# Minibinder variants against a beta-ketoacyl synthase-like protein

The target is a beta-ketoacyl synthase-like N-terminal domain-containing protein from Spirochaetales, possibly represented here by a single domain. Its site spans helices and neighbouring loops, with a mix of hydrophobic, polar and charged residues.

Target sequence: MSGGICVSHTTAWAPGLVTPDDWKQWARGGKEIARTNDAPKLEYTDPLFRRRLSQISRMTIQVVHDELEKSNCGRTIRQVFVSCRGELAREFSVSKMLIEDKAVLPASFSLSVFNTPIALATLAFALHGGYTVMFPSKGNFRDAFAGACAPVLSGSEEQIMLVYADELPVEEYSGLRTESCIPFAFAALISAEPGTGISLTDMEDVPQEPATFLKQIILKDTSF

Starting minibinder, 64 residues: MTREEIIESADPAIVALLRRVLRQVLQNGGKISDEAFEELKRFFDSVEDSEVYIVLFKHYVFGN

Predicted structure:
């Protein structure tokens, strides 16, 4: 049948956008994501678990939490995590500790790997369907999206949870922090056409920027 | 420069330094030697664009 996919049950988190109307205004260009280090409180998690979590990990956990609530999908759903920069602030902090203190805390080093945000989400919610990670170069979100959809298009998975997150770059990354790099995350369910949600029949129509993709989804999703 | 170009054009001496940093962090509970520390500081101070430092450190130390 069709080689397209459907996107449904989209959830999102960003500094400065709270209500569905905030998100719709953002999608129309009438409101901005705050370029701050604000992050979700994660009050539904163990206080020790959420201690010292990065902005990207907190946002990832939040959108996965909201996705599980919104879609009521099972704990065996496979996740695909997409991030362009990963645990950037933690990685920078570790590199600075080495040049300032000649040492780092082992726990901080362990949390600097690319899969940390999605790994912590799977621990928080006892997800056991497994995950893969995609690390597209700047301007290549479409490639990561196409890769995420492959299990659905092949029929090996009935659906997957797509999770995107990137945090605000640290000030020391001067080439990044004054550009279109904004902190936000989203999650959505991907299934094969025909299905529930927004149809994407041709991968060439998927934008190369995750923010542009999310804006298109919000504007098309009457239930958002 | 792209991330890939930065990695491909990296000074072999810097690559060797970063790999040594990773080994020491893993072997010594997060600590590096005085030699690695001084070399790492010199590398950090030598780059005009901190993106070069970050990309190489990310690639060779974190495996990202």
């Amino acid at each position: 049948m069709s080689g397209g996919i459907c996107v449904s049950h989209t959830t999102a988190w960003a500094p400065g956008l709270v209500t569905p109307d905030d998100w719709k205004q953002w999608a129309r260009g009438g409101k901005e994501i705050a370029r701050t280090n604000d992050a979700p409180k994660l009050e539904y998690t163990d206080p020790l678990f959420r201690r010292r979590l990065s902005q990207i990990s907190r946002m990832t956990i939040q959108v996965v939490h909201d996705e599980l609530e919104k879609s009521n999908c099972g704990r065996t759903i496979r996740q695909v995590f997409v991030s362009c920069r990963g645990e950037l602030a933690r990685e920078f902090s570790v590199s600075k500790m080495l040049i300032e203190d000649k040492a780092v805390l082992p726990a901080s080093f362990s949390l600097s790997v690319f899969n940390t945000p999605i790994a912590l989400a799977t621990l928080a919610f006892a997800l056991h369907g497994g995950y893969t990670v995609m690390f597209p170069s700047k301007g290549n979100f479409r490639d990561a999206f196409a890769g995420a959809c492959a299990p659905v298009l092949s029929g090996s998975e009935e659906q997957i949870m797509l999770v995107y997150a990137d945090e605000l770059p640290v000030e020391e990354y001067s080439g990044l922090r004054t550009e279109s790099c904004i902190p936000f995350a989203f999650a959505a369910l991907i299934s094969a056409e025909p299905g529930t949600g927004i149809s994407l029949t041709d991968m060439e129509d998927v934008p190369q920027e995750p923010a542009t993709f999310l804006k298109q989804i919000i504007l098309k999703d009457t239930s958002f | 420069m792209t991330r890939e170009e930065i990695i491909e054009s990296a000074d072999p001496a810097i690559v060797a330094l970063l790999r040594r940093v990773l080994r020491q962090v893993l072997q010594n509970g997060g600590k590096i030697s005085d030699e690695a520390f001084e070399e790492l500081k010199r590398f950090f101070d030598s780059v005009e664009d901190s993106e070069v430092y970050i990309v190489l450190f990310k690639h060779y130390v974190f495996g990202n």

All structures and outcomes here are computed rather than measured. Each variant is built from, and compared with, the best design so far, called the incumbent. Swaps always refer to the binder.

## 1. Lys31Glu + Asn64Ile

According to the model, Lys31Glu + Asn64Ile likely has little effect on binding. Loop position 31 touches target Ala103 with either charge. At the binder's C-terminus, isoleucine gives up hydrogen bonds to target Glu91 and the backbone of Ser112 and Phe114, and rests against target Phe114 and Phe135. Nonpolar contact may offset the lost bonds. The starting design stays.

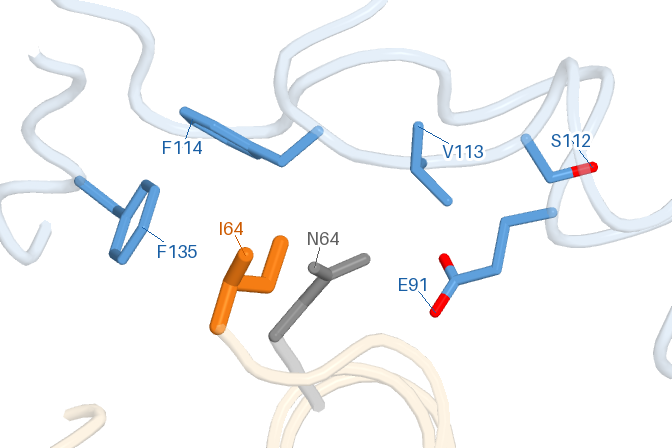
Asn64Ile, with the old side chain gray, the new one orange, and target Glu91, Ser112, Phe114 and Phe135 blue. Only one of the repeated predictions is pictured each time, with dashes for its possible hydrogen bonds; the text counts only contacts that most of the models share.

## 2. Asp34Lys + Lys58Arg

Asp34Lys + Lys58Arg is predicted to make the binder neither tighter nor looser. Reversing the charge at position 34, in helix 3, removes a salt bridge to target Lys102. In helix 4, arginine reproduces lysine's salt bridge to target Glu91 and hydrogen bond to the target Arg85 backbone. The Lys102 bridge appears dispensable, and neither swap is kept.

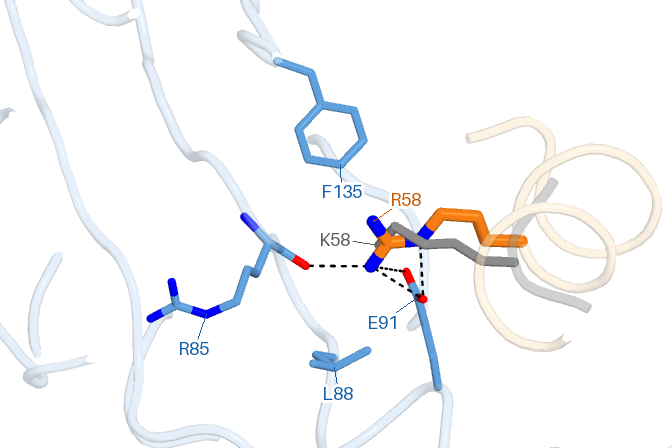
Lys58Arg beside target Arg85, Leu88, Glu91 and Phe135.

## 3. Arg3Phe + Gly29Arg

With Arg3Phe + Gly29Arg, the binder is expected to bind far less strongly. In the incumbent, Arg3 of helix 1 lies against target Phe135, while the binder's loop residue Gly29 only grazes target Val104 and Pro106. The variant cannot be placed reliably, so contacts do not explain the drop. The loop may need glycine's flexibility, but either swap could be responsible. Both are dropped.

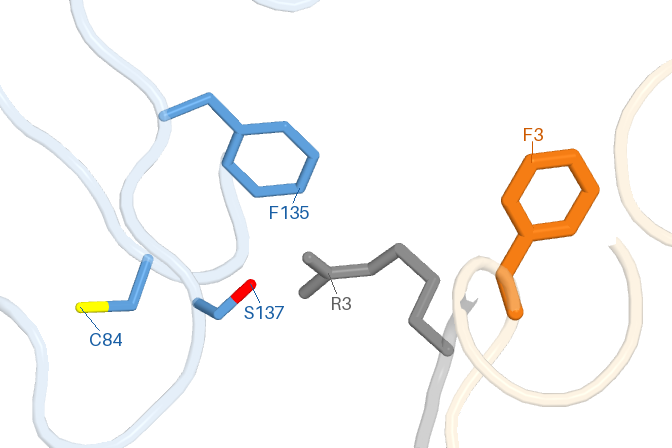
Arg3Phe, laid onto the earlier design's pose, near target Cys84, Phe135 and Ser137.

## 4. Val25Met

Val25Met behaves in the model as a weaker binder. Both side chains reach from helix 2 to target Leu98 and Phe109, so the contact partners alone do not explain the loss. One inference is that compact, branched valine fits this hydrophobic patch better than long, flexible methionine. Valine stays.

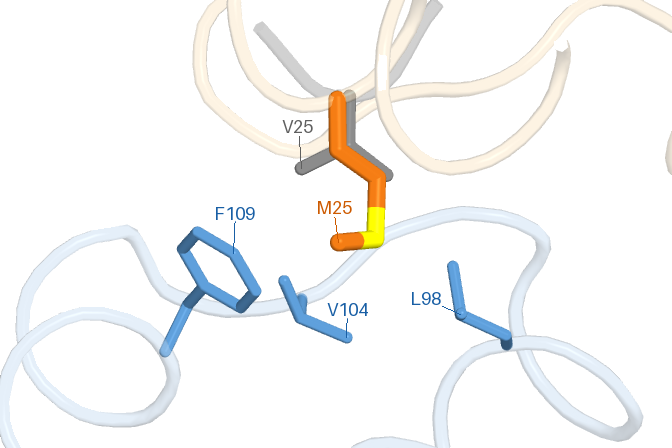
Val25Met beside target Leu98, Val104 and Phe109.

## 5. Lys31Val + Phe37Tyr

Lys31Val + Phe37Tyr is worth a look because it impairs predicted binding. Position 31 still touches target Ala103. In helix 3, tyrosine keeps phenylalanine's contacts with target Leu98, Ile99 and Lys102, loses Glu100 and hydrogen-bonds to the Ile99 backbone. Binder Val25 also leaves target Leu98. The added hydroxyl may disturb the fit, though its effect is not isolated. The incumbent stands.

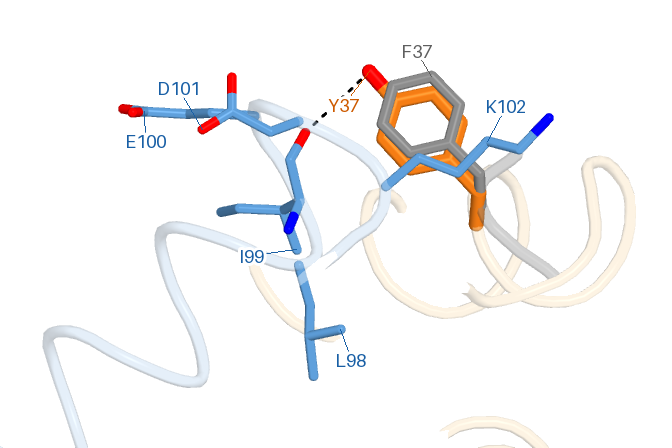
Phe37Tyr along the target stretch from Leu98 to Lys102.

## 6. Asp34Ser + Phe44Val

The Asp34Ser + Phe44Val variant shows essentially unchanged computed binding. Serine replaces the salt bridge to target Lys102 with a hydrogen bond, and valine, also in helix 3, still reaches target Ile99. Some contacts vanish elsewhere, including that of binder Lys41 with target Ile99. Neither the charge at 34 nor the ring at 44 seems essential, and the incumbent remains.

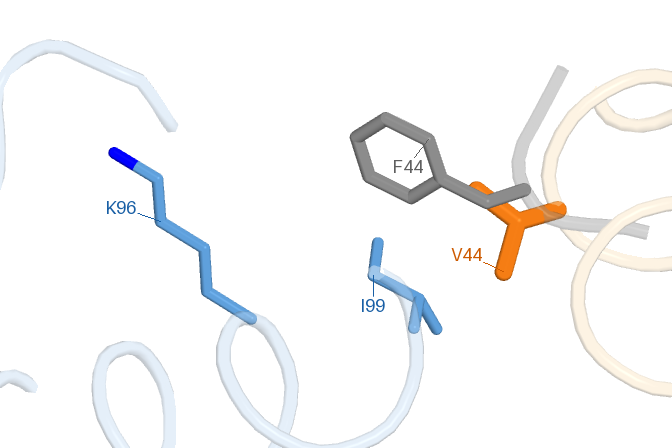
Phe44Val beside target Lys96 and Ile99.

## 7. Val25Phe + Ile32Leu

From what the model says, Val25Phe + Ile32Leu likely diminishes binding sharply. The incumbent's Val25 and Ile32 both meet target Leu98, and the loop backbone at position 32 hydrogen-bonds to that of target Lys102. The variant has no dependable bound structure. A bulky ring and altered branching could disrupt the shared patch, but their effects cannot be separated. Neither is kept.

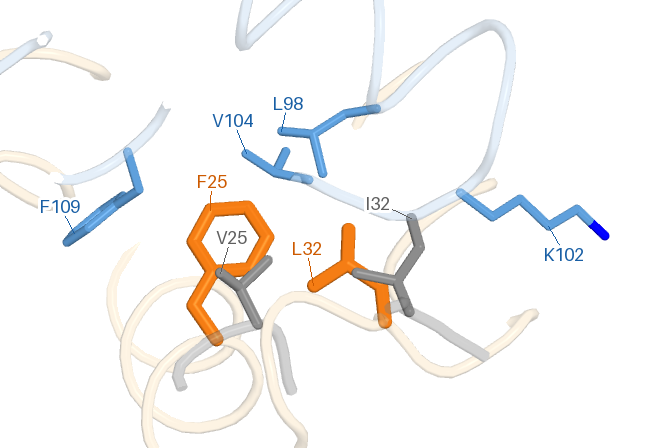
Val25Phe + Ile32Leu near target Leu98, Lys102, Val104 and Phe109.

## 8. Leu40Val + Asn64Met

Leu40Val + Asn64Met is predicted to give a looser binder. Beforehand, Leu40 in the binder's helix 3 contacts target Ile99, and binder Asn64 hydrogen-bonds to target Glu91, Ser112 and Phe114. The new placement is uncertain. Since position 64 tolerates isoleucine in variant 1, shortening Leu40 is a plausible but unproven cause. The incumbent holds.

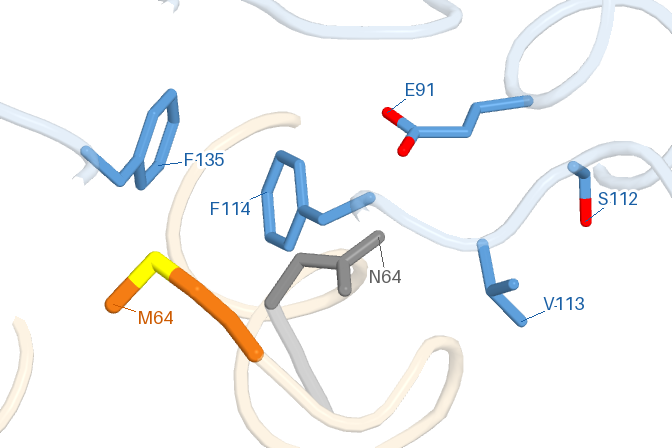
Asn64Met near target Glu91, Ser112, Phe114 and Phe135.

## 9. Lys58Gln + Phe62Leu

Given Lys58Gln + Phe62Leu, the binder is expected to bind far more strongly. Both swaps lie in helix 4. Glutamine keeps the hydrogen bond to the target Arg85 backbone but gives up the Glu91 salt bridge and Phe135 contact. Leucine retains target Glu91, Phe109 and Ser112 while losing Val94.

Elsewhere, binder Arg3 and Tyr53 gain hydrogen bonds to target Ser137 and Ser95, respectively, while binder Val25 and Phe37 leave target Leu98. Smaller side chains may let helix 4 settle better, though neither swap can take sole credit. This variant becomes the incumbent.

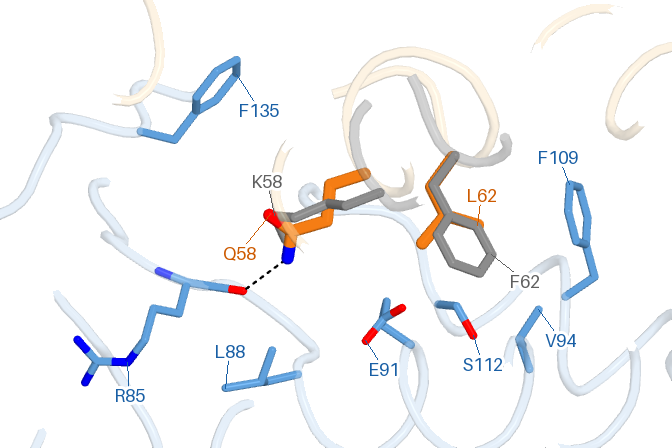
Lys58Gln + Phe62Leu among target Arg85, Glu91, Val94, Phe109, Ser112 and Phe135.

## 10. Ile32Gln + Phe44Ile

Ile32Gln + Phe44Ile behaves in the model as a severely compromised binder. The original side chains touch target Leu98 and Lys102 from position 32, and target Ile99 from position 44. No trustworthy arrangement emerges for the variant. Because position 44 accepts valine in variant 6, the likelier problem is polar glutamine beside the target's leucine. Both swaps are discarded.

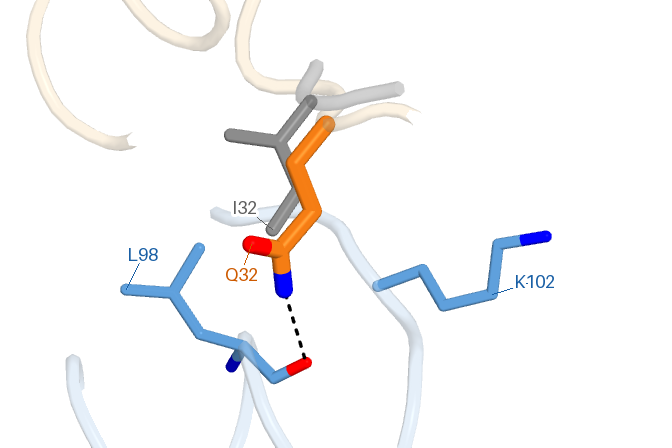
Ile32Gln beside target Leu98 and Lys102.

## 11. Phe37Ala

Phe37Ala is worth a look because it improves predicted binding. Alanine still touches target Ile99 and Lys102, though no longer Glu100. New contacts form between binder Asp34 and target Lys102, binder Phe44 and target Phe92, and binder Arg3 and target Phe114. Removing the ring may let helix 3 sit more comfortably against the target. The swap is carried forward.

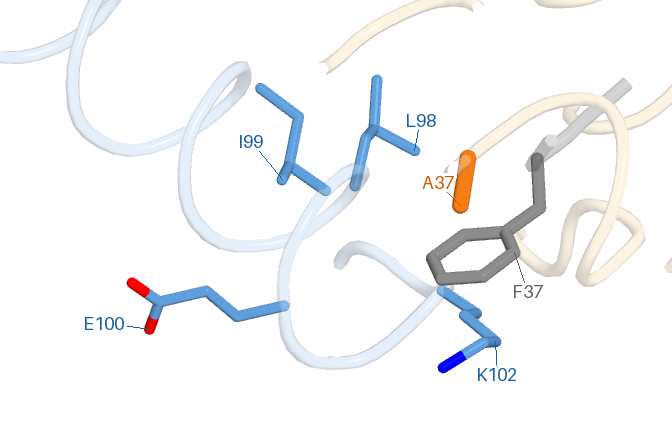
Phe37Ala beside target Leu98, Ile99, Glu100 and Lys102.

## 12. Ala37Met + Glu51Val

The Ala37Met + Glu51Val variant shows poorer modelled binding. Methionine meets target Ile99 and Lys102 as alanine does, and valine in helix 4 rests on target Leu176, which glutamate hardly reaches. However, binder Arg3 and Gln58 both lose target Phe114. Renewed bulk at 37 would fit the earlier results, although the swap at 51 may contribute. The incumbent is retained.

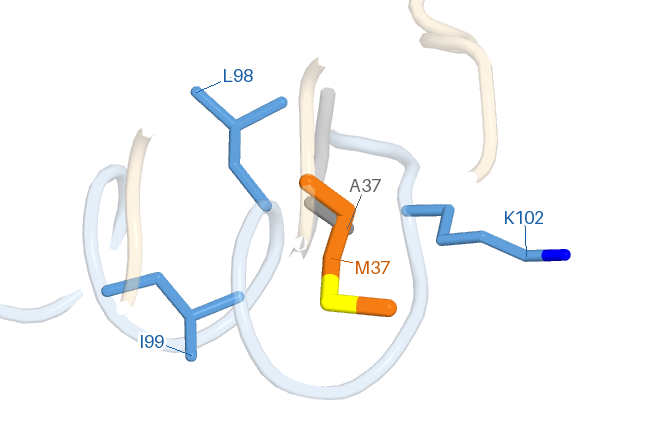
Ala37Met beside target Leu98, Ile99 and Lys102.

## 13. Val25Lys + Leu40Phe

The model suggests that Val25Lys + Leu40Phe likely diminishes binding. Lysine still touches target Phe109, and phenylalanine adds target Ser95 to leucine's contacts with Leu98 and Ile99. Nearby packing shifts: binder Val21 gains target Leu98, while binder Leu22 and Tyr53 lose packing against target Phe109 and Ser95, respectively. A charge on a hydrophobic patch or crowding at position 40 could be the cause. Neither swap is adopted.

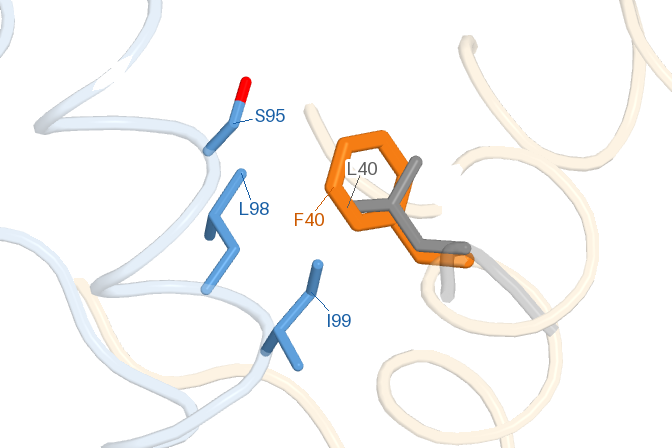
Leu40Phe beside target Ser95, Leu98 and Ile99.

## 14. Leu22Arg + Ser50Ile

Leu22Arg + Ser50Ile is predicted to make a tighter binder than the incumbent. In helix 2, arginine largely gives up leucine's contact with target Phe109. In helix 4, isoleucine keeps serine's contact with target Tyr173 and extends to Leu176. Binder Val25 also regains target Leu98. Wider hydrophobic coverage from position 50 is a reasonable explanation, but neither swap is tested alone. Both are carried forward.

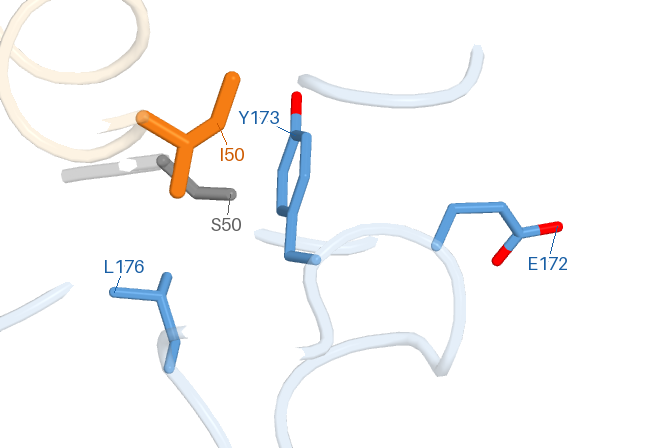
Ser50Ile beside target Glu172, Tyr173 and Leu176.

## 15. Phe44Met

With Phe44Met, the binder is expected to bind about as strongly. Methionine keeps the contact with target Ile99 but loses Tyr173, and the salt bridge between binder Asp34 and target Lys102 disappears. As in variant 6, a non-aromatic hydrophobic side chain appears sufficient here. The incumbent keeps phenylalanine.

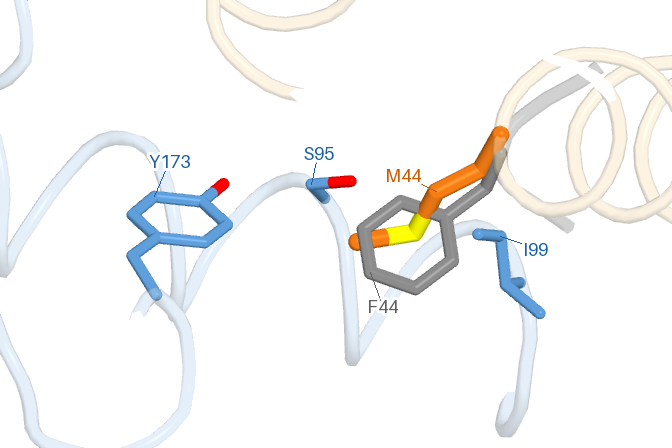
Phe44Met beside target Ser95, Ile99 and Tyr173.

## The resulting design

Variant 14 is the overall best, combining Leu22Arg + Phe37Ala + Ser50Ile + Lys58Gln + Phe62Leu. Its predicted binding is far better than the starting design's, and its interface is modelled with confidence.

Final sequence: MTREEIIESADPAIVALLRRVRRQVLQNGGKISDEAAEELKRFFDSVEDIEVYIVLFQHYVLGN

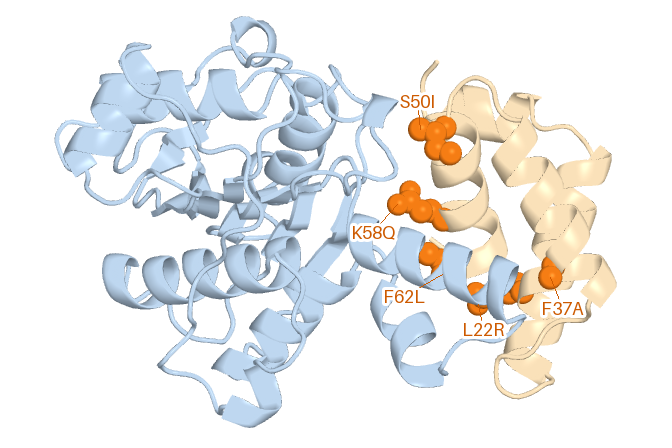
The final complex, with the target pale blue, the binder pale orange and side chains that differ from the start as orange spheres.

## What this target wants

The predictions favor closely fitted hydrophobic side chains around target Leu98, Ile99 and Phe109: valine at binder position 25, isoleucine at 32, leucine at 40 and a small residue such as alanine at 37. Single swaps support the choices at 25 and 37, while the others rest on paired swaps. Alongside, binder Gly30 and Ile32 form backbone hydrogen bonds with target Val104 and Lys102.

On helix 4, the favored combination is isoleucine at 50 against target Tyr173 and Leu176, neutral glutamine at 58 bonding to the target Arg85 backbone, and leucine at 62 against target Phe109. Binder Tyr53, Ile54, Phe57 and Val61 complete this face but are never varied. Binder positions 34 and 44 appear more permissive.

The predictions argue against larger or charged residues at binder position 25, polarity at 32, bulk at 37, and changing Arg3 and Gly29 together. Across the site, they seem to favor fit over larger side chains or preserved salt bridges.